Antibody variants against a Bacteroidales DUF3791 domain-containing protein

The target is a DUF3791 domain-containing protein from Bacteroidales, or one domain of it: MKEEDKLLEFIIFCVESTAARLRRCGSDVYRKMKETGALEHYVKPYYDTLHTQGETYIVDSLLEYIFYRDARWLPDGYQPHHLTKEGGEKC

The starting antibody Fv, numbered sequentially along its heavy (H:) and light (L:) chains, is: VH: QVQLQQSGPRLVRPSQTLSLTCAISGDSVDSNAEIWSWIRQSPSRGLEWLGRTVYLIKWLNDYAVSVKSRITVNPDTSRNQFTLQLNSVTPEDTALYYCAREALEGYYPYLAYWGQGTLVTVSS VL: QSALTQPASVSGSPGQSITISCTGTSSDIGYSDGVTWYQQHPDKAPKVLLYYVNKRPSGVSSRFSGSKSGNTASLTISGLQAEDQADYHCSSSGLSGNPVFGGGTKLTVL

The two are predicted to dock like this:
Amino acid sequence: MKEEDKLLEFIIFCVESTAARLRRCGSDVYRKMKETGALEHYVKPYYDTLHTQGETYIVDSLLEYIFYRDARWLPDGYQPHHLTKEGGEKC
Amino acid sequence: QVQLQQSGPRLVRPSQTLSLTCAISGDSVDSNAEIWSWIRQSPSRGLEWLGRTVYLIKWLNDYAVSVKSRITVNPDTSRNQFTLQLNSVTPEDTALYYCAREALEGYYPYLAYWGQGTLVTVSS
Amino acid sequence: QSALTQPASVSGSPGQSITISCTGTSSDIGYSDGVTWYQQHPDKAPKVLLYYVNKRPSGVSSRFSGSKSGNTASLTISGLQAEDQADYHCSSSGLSGNPVFGGGTKLTVL
């Protein structure tokens, strides 16, 4: 399979898996990934690492990426996984 | 205002490991979805992107094919910095090394914030 | 070399317009509008002049403009000034999403 085809299959997988998680149309998810840069700035450049990860991580990380760029698009009450390092607590 | 301050040795012997540090102020290295990069510049090759790291639930790296077998980019949240480690250096690795943070506007990122540069010479 | 081809040097007189070309392939410059231009003065880090072919960051003079046709991007500097003397680098994210750079162009203001 050509490298271009593998990337396209992975993009489709990302869109479909995220759409299933959020119960939204794939076209809406794809558009948001483009608008926020998740497609060109995250999925494509990190393909070599991302495509070996589990579906849960792939979708969770995409939602985190989108949250910090357009939180209002995500369901009300969405809680980012790593929003615990605020204020004076030592890391 | 993000500022990037570089440090590290300026002379490294062939076959050894080059290690450089980029200290961050005005932002956190683990700011979610922010991308931290290393670039180098030499007269013969011009600017050359080497690799980057991003924190999204866990740390991810992306490395240039030309150095992928020898490079590691390591974040350090306790010191708010990230490091470049390049193994098995040769004189061809002599270059001015920069750290940078990417900015994203529209679909395509660019290297918006740069460190001051560190000239590293690989020589016996 | 460089993945993208730029002229090694260009020169102009104050007040003139000059254009610097950046030529690649359908996999980089021709693939998308992910084209960035950097200005670099001696002993300084590169600074973004244009991104997304022709968008200017805040604080960058409108004398700098960009365009792209096919596999060639162009940077145009109008009303050339002495402080424009610097190196200019083009970059493309291309199909891979990882940046590649041109070899750089040294601009001399006569």

All structures and outcomes described here are computed predictions, not laboratory measurements.

The first mutant carries H:p.Asn61Asp in CDR-H2, where the asparagine makes a backbone hydrogen bond to target Thr49. The predicted effect is neutral, and the parent sequence stays. Aspartate keeps the bond, plausibly because a backbone contact depends little on the side chain. Elsewhere, H:Asp30 loses its salt bridge to target Lys85.

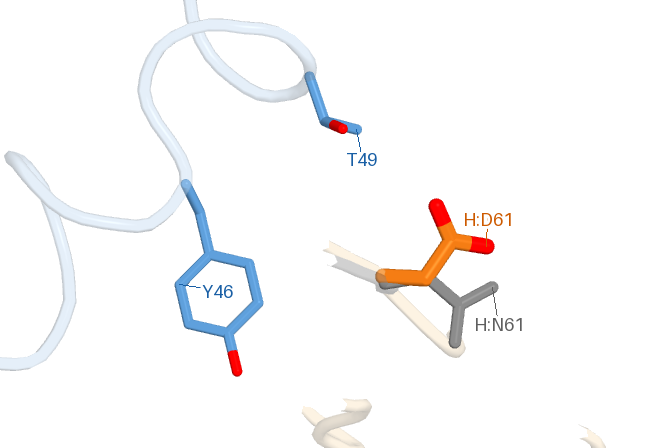
H:p.Asn61Asp beside target Tyr46 and Thr49, with the old side chain gray, the new one orange and target residues blue. Only one of the repeated predictions is pictured each time, with dashes for its possible hydrogen bonds; the description keeps to bonds found in a majority of the models.

Next, H:p.Ile57Asn is paired with H:p.Lys58Leu. The isoleucine lies against target Tyr57, Asp60, Ser61, Glu64 and His81, while the lysine rests on target Tyr57 and hydrogen-bonds to target Gln53. Their predicted effect is strongly negative, and both edits are dropped. The antibody can no longer be placed reliably on the target. Lost hydrophobic packing, a lost hydrogen bond or both could be responsible.

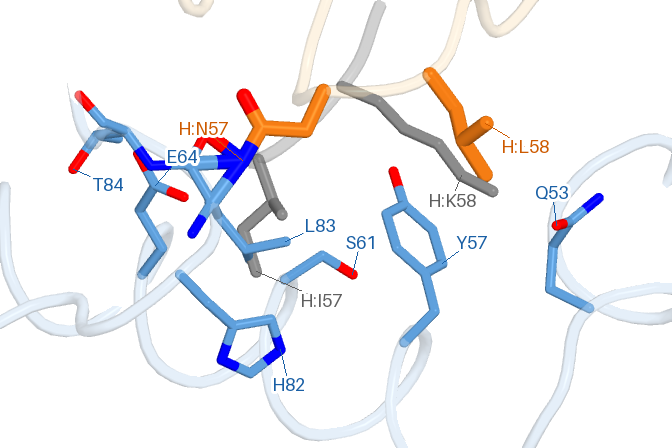
H:p.Ile57Asn and H:p.Lys58Leu with target residues including Gln53, Tyr57, Ser61 and Glu64.

In CDR-H3, H:p.Tyr107Phe removes the hydroxyl from a ring that contacts target Lys34 and Glu35. The prediction is essentially unchanged, so tyrosine remains. Phenylalanine sits against target Thr36 instead, and L:Tyr31 loses a hydrogen bond to target Lys44. The hydroxyl at this CDR-H3 position appears dispensable.

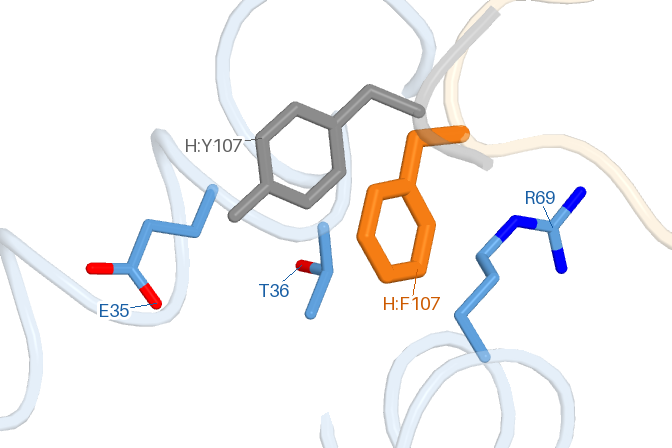
H:p.Tyr107Phe near target Glu35, Thr36 and Arg69, with the old binder laid onto the new pose.

H:p.Arg52Ile and H:p.Val54Leu alter two CDR-H2 residues that press on target Tyr46, with the arginine also reaching target Pro45. The pair has a large negative predicted effect and is discarded. No dependable binding arrangement emerges. The new shapes may fit poorly around the target ring, although this mutant cannot separate the two edits.

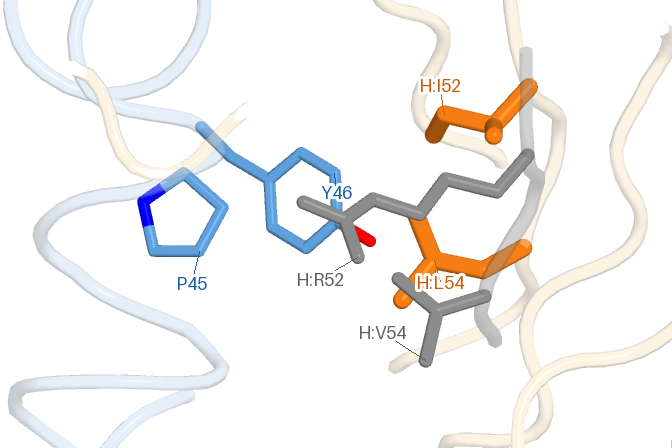
H:p.Arg52Ile and H:p.Val54Leu beside target Pro45 and Tyr46.

H:p.Glu102Arg reverses the charge of a CDR-H3 residue that only grazes target His41. Here the predicted effect is sharply negative, and glutamate stays. The modelled complex becomes uncertain, which so faint a contact does not explain. A longer, positive side chain might disturb the loop or be repelled by target Arg69.

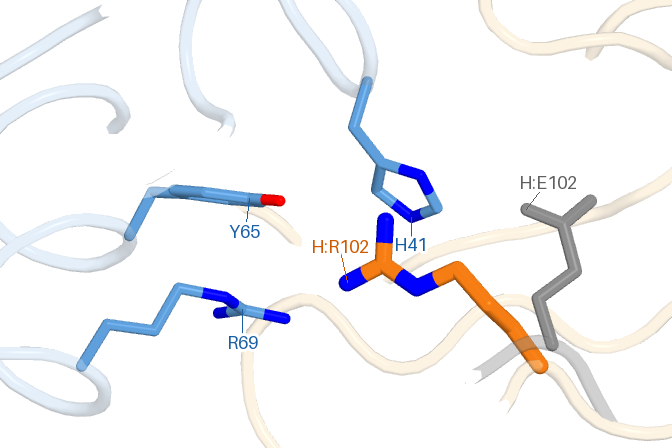
H:p.Glu102Arg laid onto the earlier design's pose, with target His41, Tyr65 and Arg69.

In CDR-H1, H:p.Ile35Ser replaces a residue in light contact with target His41 and Tyr46. The predicted effect is positive, and this mutant becomes the parent sequence. Serine merely brushes target Tyr46, so no new contact accounts for the gain. A small polar residue may leave more room for the target ring and suit its hydroxyl better.

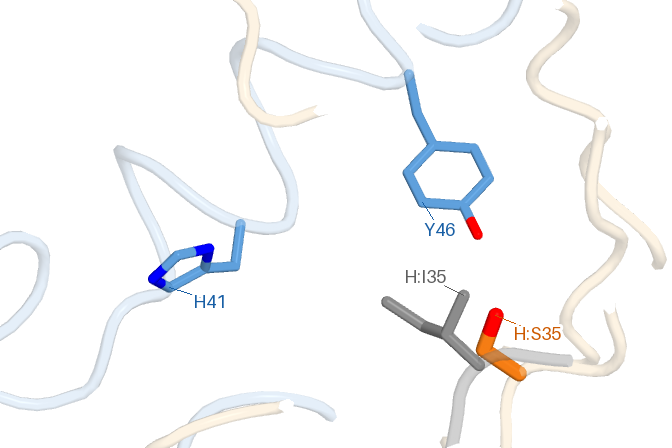
H:p.Ile35Ser with target His41 and Tyr46.

H:p.Asn32Tyr changes another CDR-H1 residue, which in this parent sequence leans on target Tyr68. A strongly negative predicted effect rules it out. The new tyrosine touches target Glu64 and Tyr68, but H:Leu56 loses its packing on target Glu64, and L:Tyr31 loses a hydrogen bond to target Glu40. The bulky ring may gain its contact by displacing other parts of the interface.

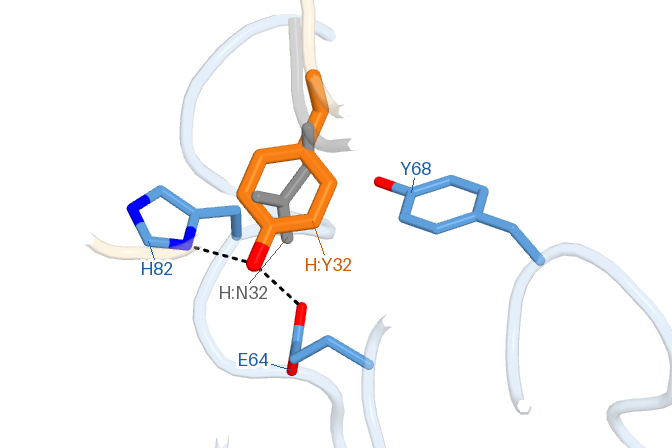
H:p.Asn32Tyr among target Glu64, Tyr68 and His82.

H:p.Arg52Asn shortens a side chain lying against target Tyr46. The predicted effect is heavily negative, so arginine is retained. With asparagine, the model finds no convincing way to dock the antibody. Arginine's long chain and flat guanidinium group probably cover the aromatic ring in a way that shorter residues cannot, which also fits the earlier pair containing H:Ile52.

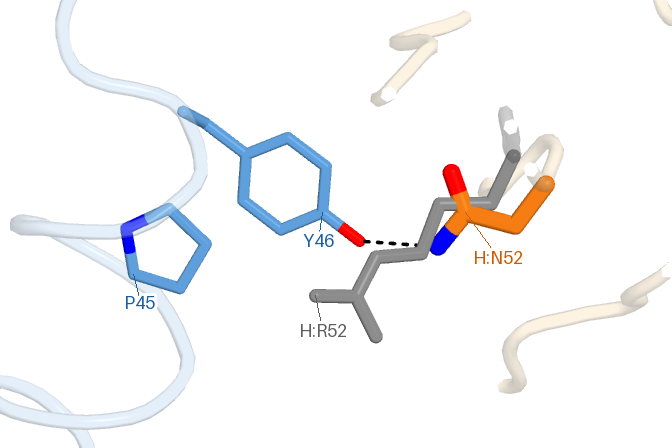
H:p.Arg52Asn next to target Pro45 and Tyr46.

Another mutant combines H:p.Asn32Phe with H:p.Ile57Thr. The asparagine contacts target Tyr68, and the isoleucine contacts target Tyr57, Asp60, Ser61 and His81. Together the edits are strongly negative in the prediction, and neither is kept. The binding geometry is too uncertain to read. Extra bulk in CDR-H1 and a more polar residue in CDR-H2 both echo earlier losses, but neither can be singled out.

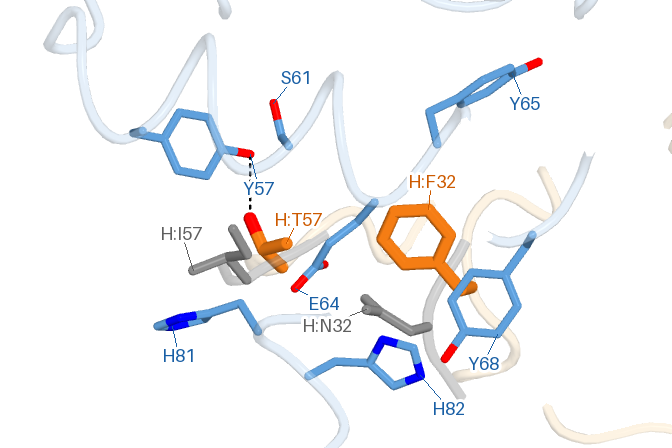
H:p.Asn32Phe and H:p.Ile57Thr with target residues including Tyr57, Ser61, Tyr68 and His81.

H:p.Val54Ile adds one carbon to a side chain resting on target Tyr46. Its predicted effect is positive, and it joins H:Ser35 in the parent sequence. Isoleucine meets the same ring, while H:Ile57 loses contact with target Ser61. The larger residue likely fills the space better while preserving valine's branching close to the backbone.

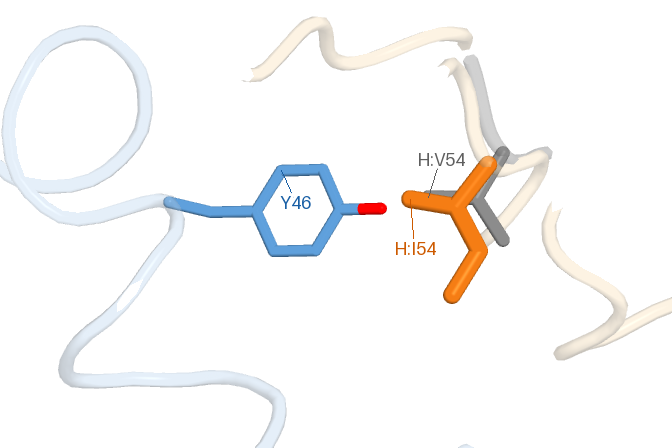
H:p.Val54Ile beside target Tyr46.

In CDR-L3, L:p.Asn98Lys replaces a residue that just reaches target Pro45. The predicted effect is neutral, leaving the parent sequence as it is. Lysine forms a salt bridge with target Asp48, H:Ser35 gains a hydrogen bond to target Tyr46, and H:Ile54 reaches target Tyr42. Meanwhile, H:Asn32 trades its contacts with target Tyr68 and His82 for a backbone hydrogen bond to target Arg69, and H:Ile57 leaves target Glu64. These gains and losses may cancel.

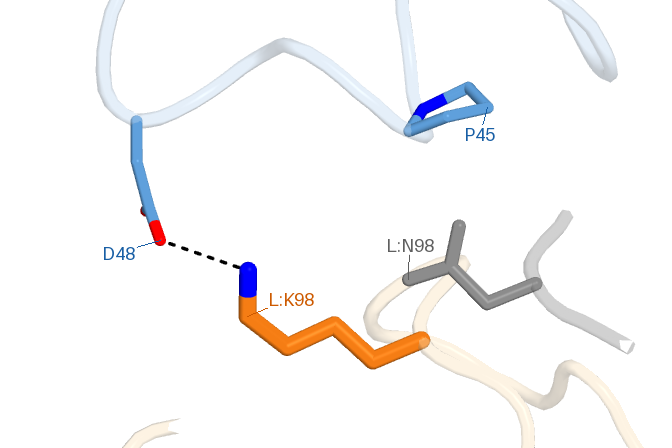
L:p.Asn98Lys with target Pro45 and Asp48.

In the same loop, L:p.Gly94Asn adds a side chain where glycine skims target Glu40. This makes no appreciable predicted difference and is not adopted. Asparagine finds no lasting target partner, suggesting a peripheral position. Contacts shuffle elsewhere: for example, L:Asp33 gains a hydrogen bond to target His41 as L:Tyr31 loses one to target Glu40.

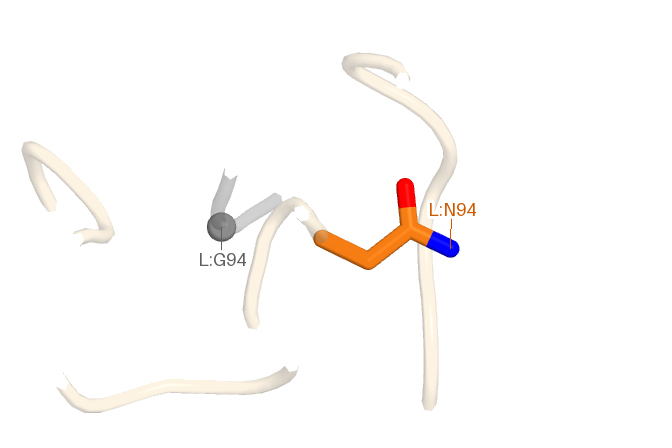
L:p.Gly94Asn, with no target residue close enough to be drawn.

H:p.Lys58Arg exchanges the CDR-H2 residue that hydrogen-bonds to target Gln53 and lies along target Tyr57. The swap is predicted to be neutral, and lysine stays. Arginine makes both contacts, although H:Ile57 loses touch with target Glu64. Either long, positively charged hydrogen-bond donor seems to serve.

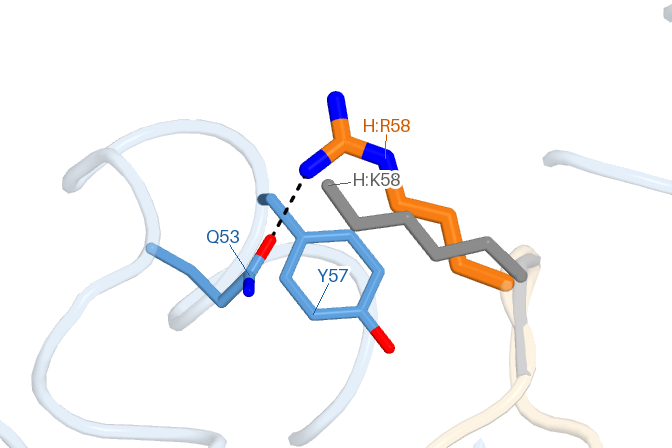
H:p.Lys58Arg alongside target Gln53 and Tyr57.

H:p.Pro109Glu puts an acid in CDR-H3, where proline sits against target His41. With a neutral predicted effect, the edit is not carried forward. Glutamate keeps the packing and adds a hydrogen bond to that histidine. The cost of stripping water from a charge, or of losing proline's rigidity, may offset the new bond.

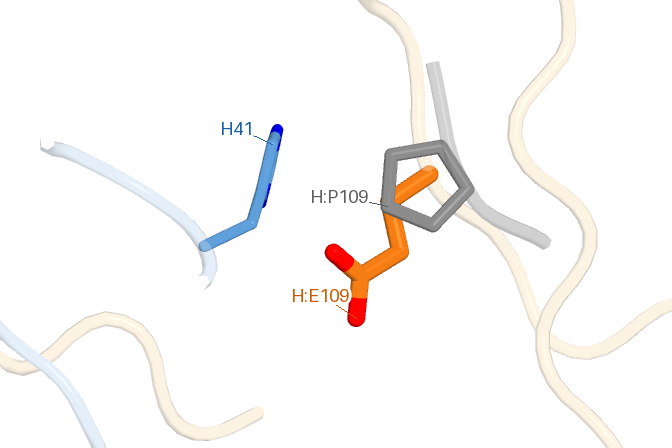
H:p.Pro109Glu beside target His41.

H:p.Leu60Trp and L:p.Tyr31Asn edit both chains at once. The CDR-H2 leucine nestles among target Tyr42, Tyr46 and Tyr57. The CDR-L1 tyrosine rests on target Glu40 and hydrogen-bonds to it and to target Lys44. The predicted effect is strongly negative, and the parent sequence stands. No trustworthy complex is obtained. Tryptophan may overfill the space between the target rings, or asparagine may fall short of its partners.

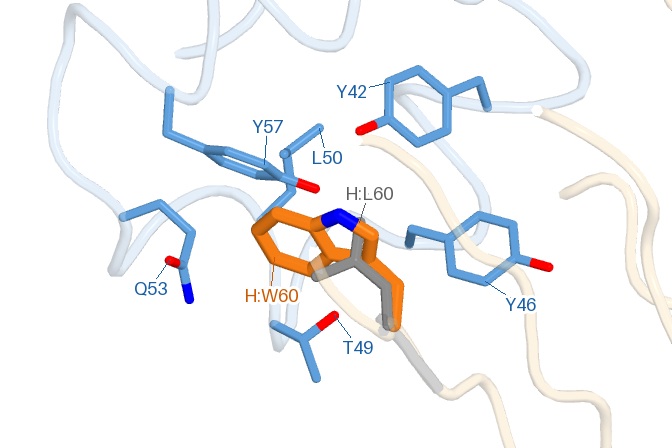
H:p.Leu60Trp laid onto the earlier design's pose, with target residues including Tyr42, Tyr46 and Tyr57.

H:p.Ile54Thr introduces a smaller, polar residue where isoleucine contacts target Tyr46. The predicted effect is negative by a wide margin, so isoleucine remains. Threonine still touches the ring, and H:Ala33, H:Leu56 and H:Ile57 gain contacts while H:Tyr107 and L:Tyr31 lose some. Since the similarly shaped valine is tolerated, the likely problem is a hydroxyl in a place that prefers hydrocarbon.

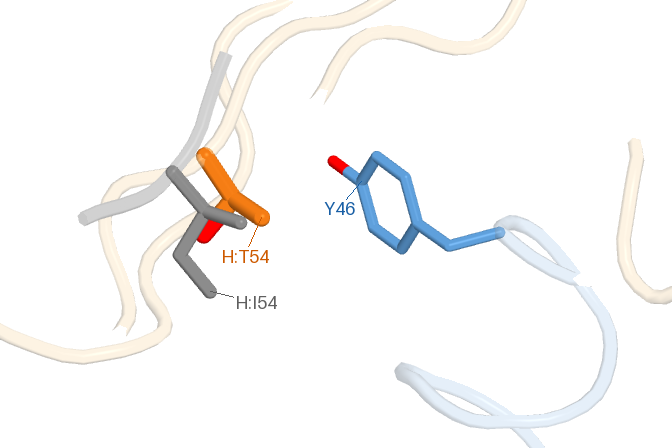
H:p.Ile54Thr next to target Tyr46.

H:p.Asn32Pro is combined with L:p.Asn98Lys. In the parent sequence, H:Asn32 leans on target Tyr68 and hydrogen-bonds to target His82, while L:Asn98 scarcely meets target Pro45. The predicted effect is positive, and both edits are kept. Proline lies against target Tyr68 and His82, and lysine again pairs with target Asp48. H:Ala33 gains packing on target Tyr65, H:Arg52 reaches target Pro45, and H:Ser35 hydrogen-bonds to target Tyr46, while H:Leu60, H:Asp62 and H:Tyr107 give up some packing. Because the lysine alone is neutral, the gain probably needs the proline, perhaps to stiffen CDR-H1 without aromatic bulk. Proline is not tested alone, so the two may cooperate.

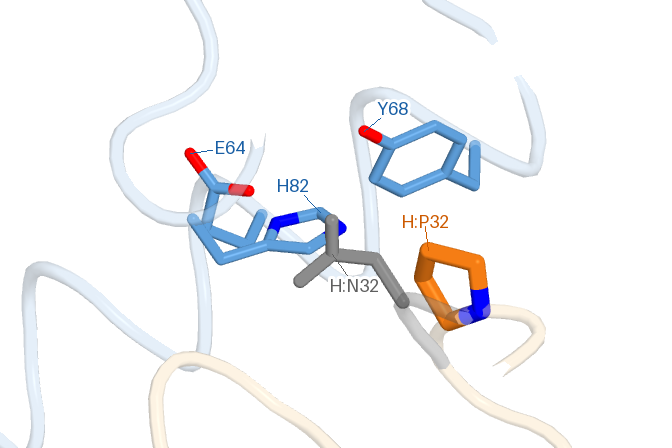
H:p.Asn32Pro with target Glu64, Tyr68 and His82.

This mutant is the best design overall. It carries H:p.Asn32Pro, H:p.Ile35Ser, H:p.Val54Ile and L:p.Asn98Lys, whose combined predicted effect relative to the start is strongly positive, and its interface is modelled with confidence.

Its sequence is: VH: QVQLQQSGPRLVRPSQTLSLTCAISGDSVDSPAESWSWIRQSPSRGLEWLGRTIYLIKWLNDYAVSVKSRITVNPDTSRNQFTLQLNSVTPEDTALYYCAREALEGYYPYLAYWGQGTLVTVSS VL: QSALTQPASVSGSPGQSITISCTGTSSDIGYSDGVTWYQQHPDKAPKVLLYYVNKRPSGVSSRFSGSKSGNTASLTISGLQAEDQADYHCSSSGLSGKPVFGGGTKLTVL

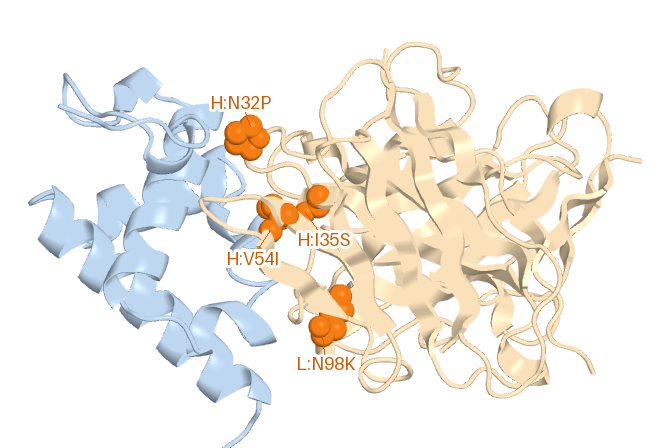
The whole final complex, with the target pale blue, the binder pale orange and side chains that differ from the start as orange spheres.

The predictions favor a binder whose CDR-H2 covers target Tyr42, Tyr46 and Tyr57. They prefer the long side chain of H:Arg52 and the branched hydrocarbon of H:Ile54, which does better than valine and far better than threonine. Aliphatic H:Leu56, H:Ile57 and H:Leu60 complete the patch, though the first is never varied and the others change only in pairs. Beside them, H:Lys58 or an arginine in its place can reach target Gln53.

Around this core, the predictions favor compact CDR-H1 residues, namely H:Ser35 and H:Pro32, the latter together with L:Lys98 facing target Asp48. They argue against a large aromatic in place of H:Pro32, shortening H:Arg52, making H:Ile54 polar, or replacing H:Glu102 with arginine. Polar replacements for H:Ile57 are also suspect. An added salt bridge or hydrogen bond alone brings no clear gain in these mutants, so predicted binding seems to depend most on a close fit around the target's tyrosines.